# Side-chain edits in a minibinder against a B12-binding domain-containing protein

The target was a B12-binding domain-containing protein from Ascaridoidea, and the sequence used may represent just one of its domains.

Target sequence: MFTTFLCKCTHLLLPSRLFVGTLNGSKQFICAAPSSNKIINDVLSRVKVFVEREGRQPRILLSRMDKNGLNINTTGIAIRFADLGFDVDLGPQHLSPEETARQSVNADVHVVGACNVATESLASVLALRRELERLGRPDILVIASGAIPKEHHEALYAAGASAIFTHEGDIPDCALQALNELEALLPSDDSTTCSA

Starting sequence of the 80-residue minibinder: MFDLILPNGGPKAFIRYDIDGQYYLVEKIENGVRISKRLTPDAPEPAPDDDPESLKNQLLIISLIFEIYKDEPITVKRVN

Backbone model:
């Protein structure tokens, strides 16, 4: 029963580059732009450094701002981040930006993803940034995800999004960008007070 | 709770699910992942999970993992 329902979710992804592959003897469209193993290995190495300096894995909250239940797309995104070494919190569905910010602060995450924000992406990122600032946590990075037109991307970056991904294939680059920003927030390792 | 044996090891970090205020953890084990119910998102110990809703939710998570790793042979074991 459950395996049959899951197979249909993959047809909703519309990639910028289609790859037609055979899986279990059937054709399918694969909605991922290939990420190089080099990028993935870079992220894994950077996560190791992050853990040594921070004392824990980078932690991301993936907020579901729509009514869709737990599905293949949300679990696939979670697994992609977890494969890169991020601890992932999948929040309940249908959260407001304010609820998302409070949950992010309560879990003390490093990154929060505003998922499925397509046409409301700018308003959601602005509200999320504002609430994080109000709660005294402007250091929590915001990522936007969904079917976001390219013409909206510049405005999202200006609104305070650290990265944007529209496909699972974009996640390694998104994770690398987040790590670059998080590492800039960490104290220098040359803080030597040992001669005191 | 359930262990999934994944030949390539599966996720490298935790995935915490919140399903209608009920929490589940997917965590790396030696040769795959373990799915367990938790009383809070960061609880260090599994919670009792033998009620029908907890079983249904864990099976839902398992089914989604099966779909993502469908190119691999996966073994599922129930663990108490």
């Amino acid at each position: 029963m459950f395996t049959t329902f899951l197979c249909k979710c993959t047809h909703l992804l519309l990639p910028s580059r289609l790859f037609v592959g055979t899986l279990n003897g059937s054709k399918q469209f694969i909605c991922a732009a290939p990420s190089s193993n080099k990028i993935i290995n870079d992220v894994l190495s950077r996560v190791k450094v992050f853990v040594e300096r921070e004392g824990r894995q980078p932690r991301i909250l993936l907020s579901r701002m729509d009514k869709n239940g737990l599905n293949i797309n949300t679990t696939g995104i979670a697994i992609r981040f977890a494969d890169l070494g991020f601890d992932v919190d999948l929040g309940p569905q249908h959260l407001s930006p304010e609820e998302t910010a409070r949950q992010s602060v309560n879990a003390d995450v490093h990154v929060v993803g505003a998922c499925n924000v397509a046409t409301e992406s700018l308003a959601s990122v602005l509200a999320l940034r504002r609430e994080l600032e109000r709660l005294g946590r402007p250091d929590i990075l915001v990522i936007a995800s969904g079917a976001i037109p390219k013409e909206h991307h510049e405005a999202l970056y200006a609104a305070g999004a650290s990265a944007i991904f529209t496909h699972e294939g974009d996640i390694p680059d998104c994770a690398l960008q987040a790590l670059n920003e998080l590492e800039a927030l960490l104290p220098s390792d040359d803080s030597t007070t040992c001669s005191a | 709770m359930f262990d999934l044996i994944l030949p390539n090891g599966g996720p490298k970090a935790f995935i915490r699910y919140d399903i209608d205020g009920q929490y589940y953890l997917v965590e790396k084990i030696e040769n795959g992942v373990r799915i367990s119910k938790r009383l809070t998102p960061d609880a260090p110990e599994p919670a009792p999970d033998d009620d029908p809703e907890s079983l249904k939710n864990q099976l839902l998570i398992i089914s989604l993992i099966f779909e993502i790793y469908k190119d691999e042979p996966i073994t599922v074991k129930r663990v108490n």

The site on the target had two adjoining parts. One was a strand edge, D87 to L90, with R59 nearby. The other was a largely nonpolar helix face bearing I72, T75, A78, I79 and A82, preceded by L70 in a loop. The starting binder laid residues 11 to 19, a loop and its second strand, along this site, while its first helix met the target's helix.

All structures here were predicted, and every change in binding came from a computational assessment of those structures, not from measurement. Each candidate carried one edit to the baseline, the best design up to that point.

## 1. R16P

The R16P candidate was assessed against the starting design, and its predicted binding was far weaker. In the binder's second strand, R16 had made backbone hydrogen bonds with target V88 and L90, plus a salt bridge with target D89, despite lying near the like charge of target R59.

With proline, the binder could not be placed reliably. Proline has neither a charge nor a backbone NH, and it fits strands poorly, so it probably disrupted both strand pairing and the salt bridge.

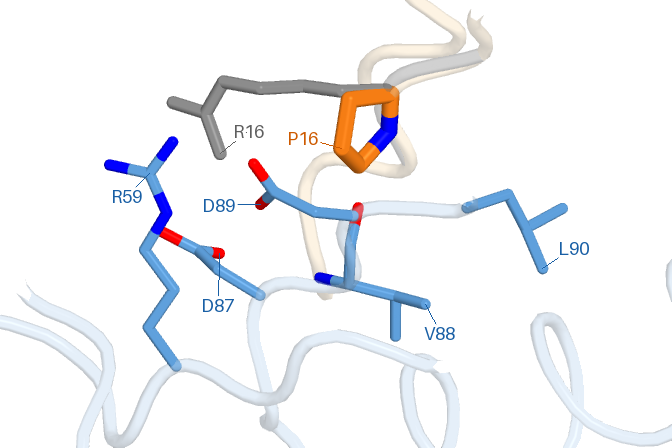
R16P laid onto the earlier design's pose, with the old side chain gray, the new one orange, and target R59, D87, V88, D89 and L90 blue. Throughout, dashed lines are the polar contacts of just the one model drawn; the discussion ignores those that don't recur across predictions.

## 2. Y69S

After Y69S, the predicted affinity was lower than the baseline's. Binder Y69, in the loop following the first helix, had rested against target I79. Serine only grazed target T75, and the binder adopted a different pose. A side chain this small likely could not cover the nonpolar surface that tyrosine had reached.

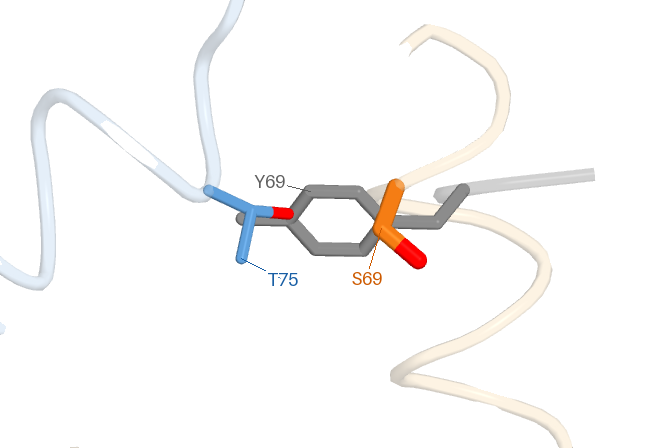
Y69S near target T75, with the old binder laid onto the new pose.

## 3. F14P

In the model, the F14P candidate performed on par with the baseline. At this binder loop position, proline preserved the contact with target D87 and the backbone hydrogen bond with target V88. The hydrogen bond to D87 disappeared, as expected for a residue lacking an NH.

The pose shifted, binder K12 and A13 lost their backbone bonds to target A82, and K12 left target L44. The contacts did not explain why these losses cost so little. The edit was not kept.

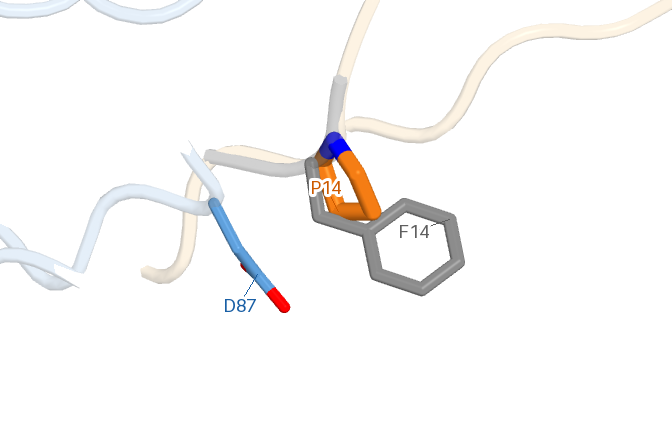
F14P beside target D87.

## 4. D18G

Binding computed for the D18G candidate was much weaker than that of the baseline. Binder D18, in the second strand, had paired its backbone with target L90 and lain against target G91 and P92. No dependable pose emerged with glycine. Glycine can form the same backbone bond in principle, so added flexibility and the missing side chain were the more plausible causes.

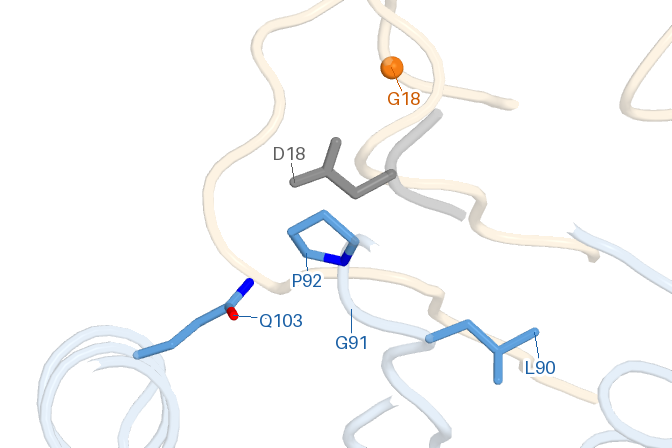
D18G laid onto the earlier design's pose, with target L90, G91, P92 and Q103.

## 5. I68V

With I68V, the modelled affinity was far higher. At the end of the binder's first helix, I68 had touched target I72, T75, G76 and I79. Valine, one carbon smaller, retained T75 and I79 as the pose shifted.

The smaller branched side chain may have let the helices settle together more comfortably, which would mean fit mattered more than reach. This candidate became the baseline.

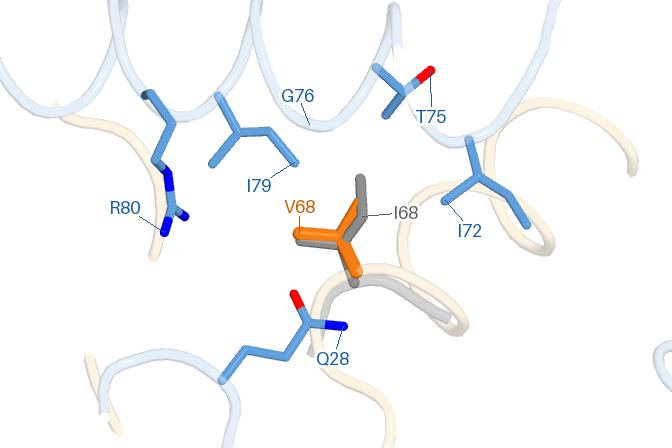
I68V with target I72, T75, G76 and I79, the old binder laid onto the new pose.

## 6. Y17F

The Y17F candidate was predicted to perform far worse than the new baseline. From the binder's second strand, Y17 had leaned on target L70 and L90 and formed a hydrogen bond with target T75. Phenylalanine removed only the hydroxyl, yet the binder's placement became uncertain. This suggested that the bond to T75 helped anchor the ring between its nonpolar neighbours.

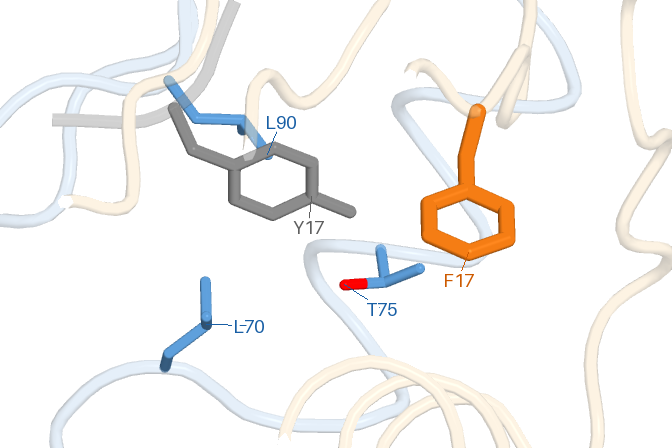
Y17F laid onto the earlier design's pose, with target L70, T75 and L90.

## 7. I15G

For the I15G candidate, predicted binding fell far below the baseline's. Binder I15, also in the second strand, had nestled among target A78, I79, A82 and V88, where the target's helix met its strand. The glycine version had no convincing bound arrangement. Removing the side chain probably emptied this hydrophobic patch and loosened the binder's strand as well.

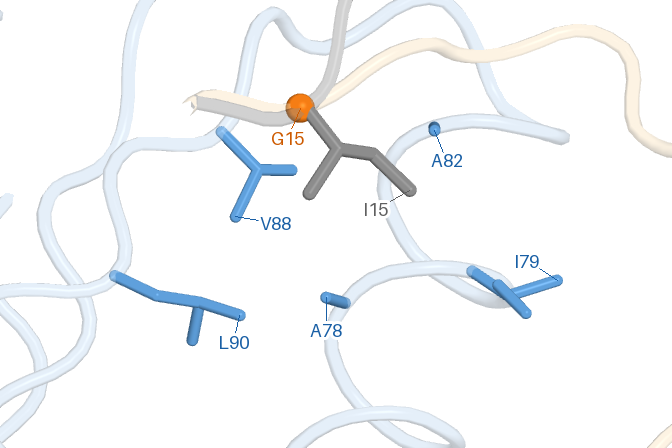
I15G laid onto the earlier design's pose, with target A78, I79, A82, V88 and L90.

## 8. Y69F

After Y69F, the computed affinity was lower. Phenylalanine in this binder loop still reached target I79, although the pose shifted. Taken with Y69S, the result suggested that neither a small hydroxyl-bearing residue nor a bare ring could replace tyrosine. No hydrogen bond from Y69 to the target had been identified, so the hydroxyl's contribution remained unexplained.

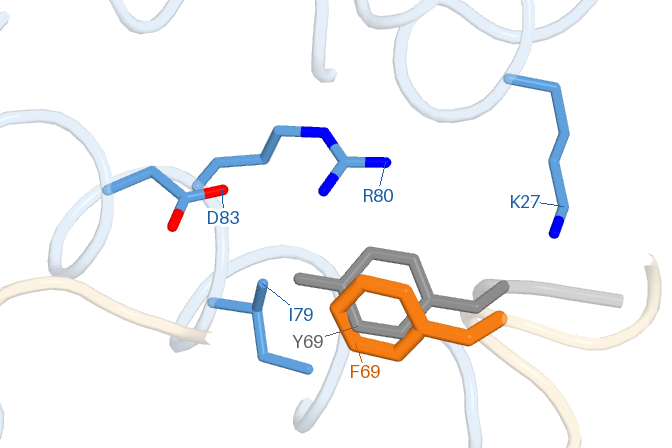
Y69F with target K27, I79, R80 and D83.

## 9. A13I

Against the target, the A13I candidate fared far worse than the baseline in the prediction. Binder A13, in the loop before the second strand, had sat close to target A82, G85 and D87, with a backbone hydrogen bond to A82. Isoleucine found no lasting contact, and the binder docked differently. A bulky, branched side chain likely did not fit where the backbones approached so closely.

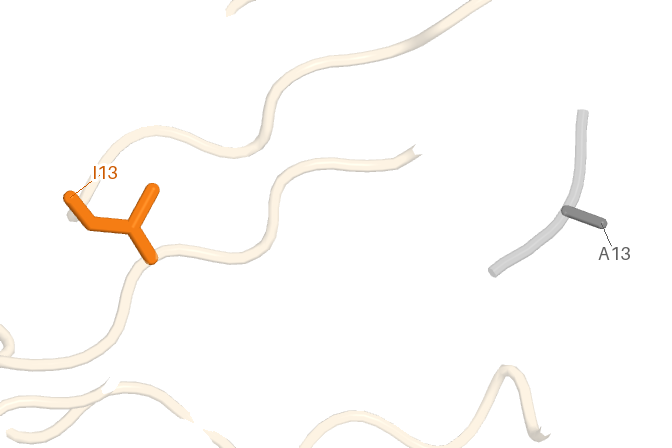
A13I, with the old binder laid onto the new pose and no target residue near enough to draw.

## 10. F66K

The F66K candidate's modelled binding was stronger than the baseline's. Neither phenylalanine nor lysine at this position in the binder's first helix touched the target consistently, so direct contacts did not explain the gain. The pose shifted, and exchanging an aromatic ring for a flexible, charged side chain may have acted indirectly. The edit was carried forward alongside I68V.

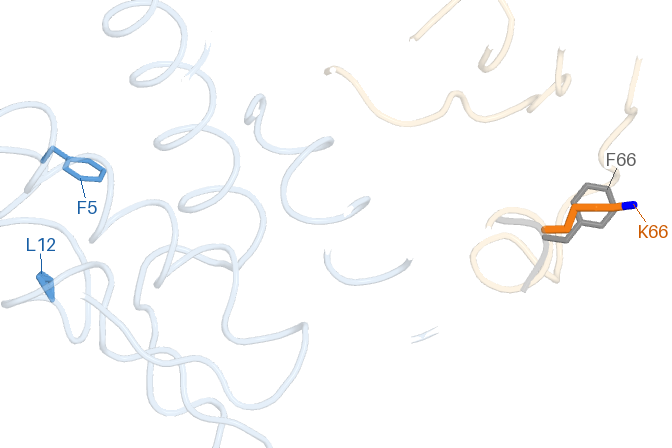
F66K with target F5 and L12.

## 11. K12V

Following K12V, the expected affinity was about the same. Binder loop residue K12 had contacted target D83 and made a backbone hydrogen bond with target A82. Valine merely brushed target A82, D83 and G85, while binder P11 gained a contact with A82 that may have compensated. The lysine's charge appeared dispensable, but the baseline stayed unchanged.

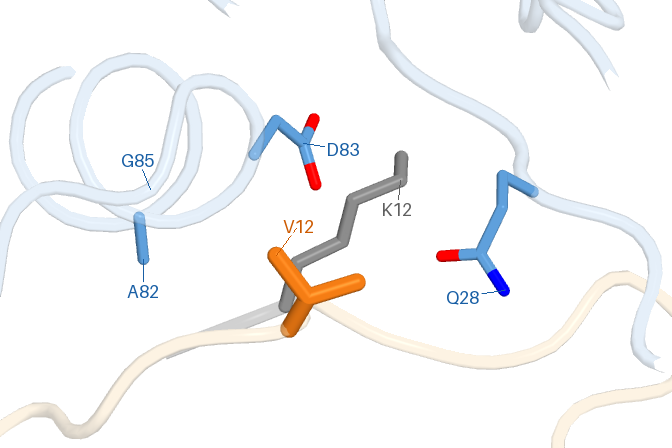
K12V with target A82, D83 and G85, the old binder laid onto the new pose.

## 12. Y17Q

The Y17Q candidate did much worse than the baseline in the model. The binder took another pose, and glutamine held none of this strand position's contacts with target L70, L90 or T75. Glutamine offered hydrogen bonding without a ring, whereas phenylalanine had offered the reverse. Together, the two candidates implied that the position needed both.

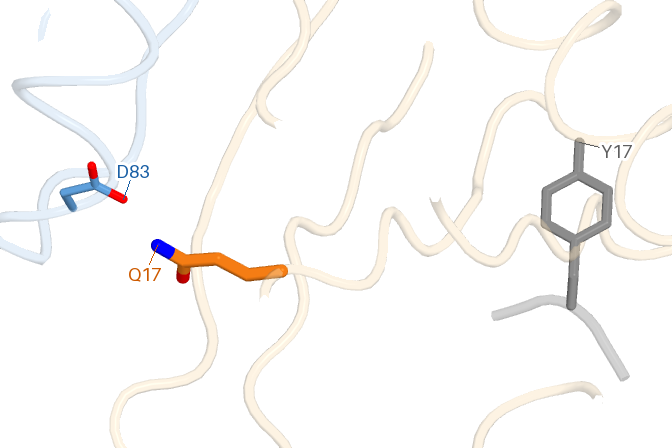
Y17Q near target D83, with the old binder laid onto the new pose.

## 13. L64F

Predicted binding for the L64F candidate was on par with the baseline's. In the binder's first helix, L64 had lain against target L70, N71 and T75. Phenylalanine maintained those contacts and extended to target I72. There seemed to be room for a larger nonpolar group but no clear benefit from it, and leucine was retained.

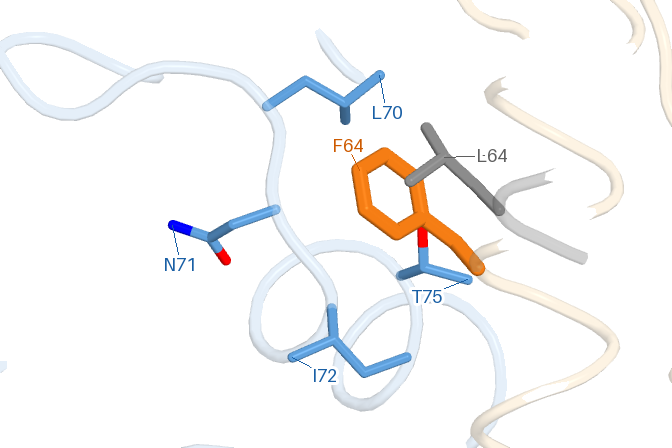
L64F with target L70, N71, I72 and T75.

## 14. E67V

After E67V, the computed affinity was essentially unchanged. Binder E67 had reached from the first helix to target I72, whereas the shorter valine made no persistent contact. Binder P11 picked up target A82, but binder I15 lost target V88, and binder Y17 and I19 both lost target L70.

Glutamate had formed no salt bridge with the target, which may have made it replaceable, though the tolerance of the other losses was unexplained. The edit was not adopted.

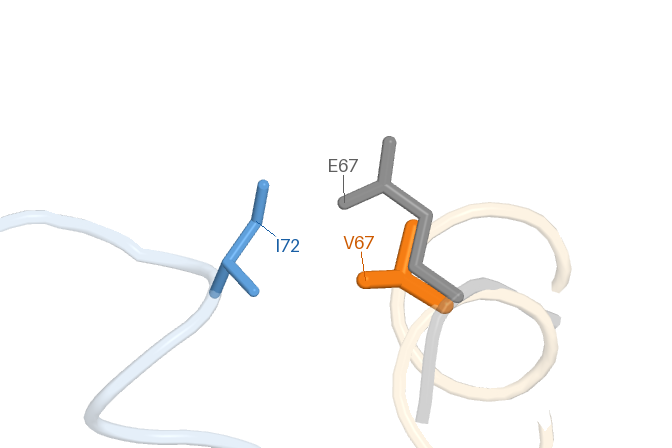
E67V beside target I72.

## 15. F14P

Made on the baseline containing I68V and F66K, the F14P candidate performed worse in the prediction. As before, proline in this binder loop kept its contact with target D87 and its backbone bond with target V88, but lost the hydrogen bond to D87. Binder A13 also lost touch with D87, while binder R16 gained a salt bridge to it and binder D18 reached target G91.

The same edit had been neutral in the starting design. The missing hydrogen bond may have mattered more in the adjusted pose, though the contacts did not settle this. F14 was retained.

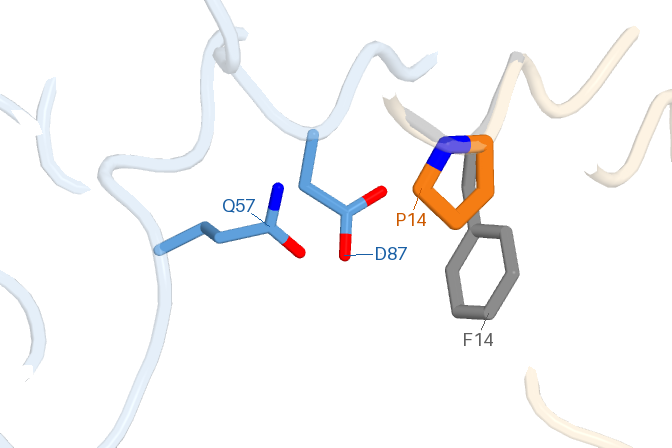
F14P with target Q57 and D87.

## The resulting design and what the target favored

The best design was candidate 10, which combined I68V and F66K and was predicted to bind far better than the start, with a confidently modelled interface.

Final sequence: MFDLILPNGGPKAFIRYDIDGQYYLVEKIENGVRISKRLTPDAPEPAPDDDPESLKNQLLIISLIKEVYKDEPITVKRVN

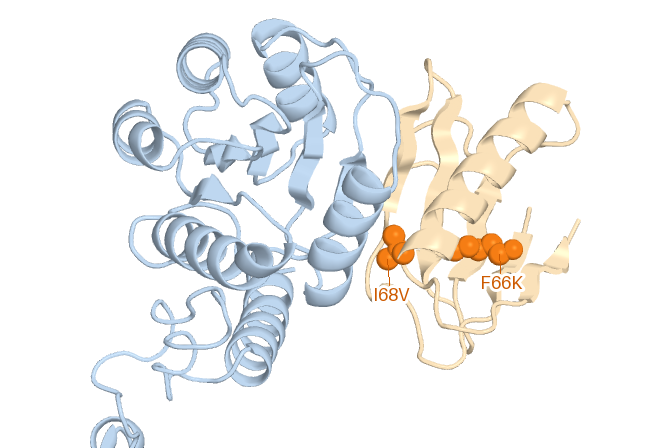
The whole final complex, with the target pale blue, the binder pale orange, and the I68V and F66K side chains as orange spheres.

The predictions favored a binder whose residues 12 to 18 made backbone hydrogen bonds with target A82, V88 and L90. Along that stretch, they preferred a small alanine at 13, a hydrophobic isoleucine at 15, and tyrosine at 17, with both its ring and its hydroxyl. Arginine at 16 paired with target D89, and aspartate at 18 lay against target P92, although each was compared only with a residue that tends to disturb strands.

Facing the target's helix, the predictions favored leucine or phenylalanine at binder position 64, compact valine at 68 and tyrosine at 69. Lysine was preferred to phenylalanine at 66 without any stable contact, and positions 12 and 67 tolerated valine.

The predictions argued against glycine at binder positions 15 and 18, proline at 16, bulk at 13, and every replacement tried for the tyrosines at 17 and 69. Proline at 14 was neutral on one baseline and unfavorable on another, so a tolerated edit needed checking again once the design had changed.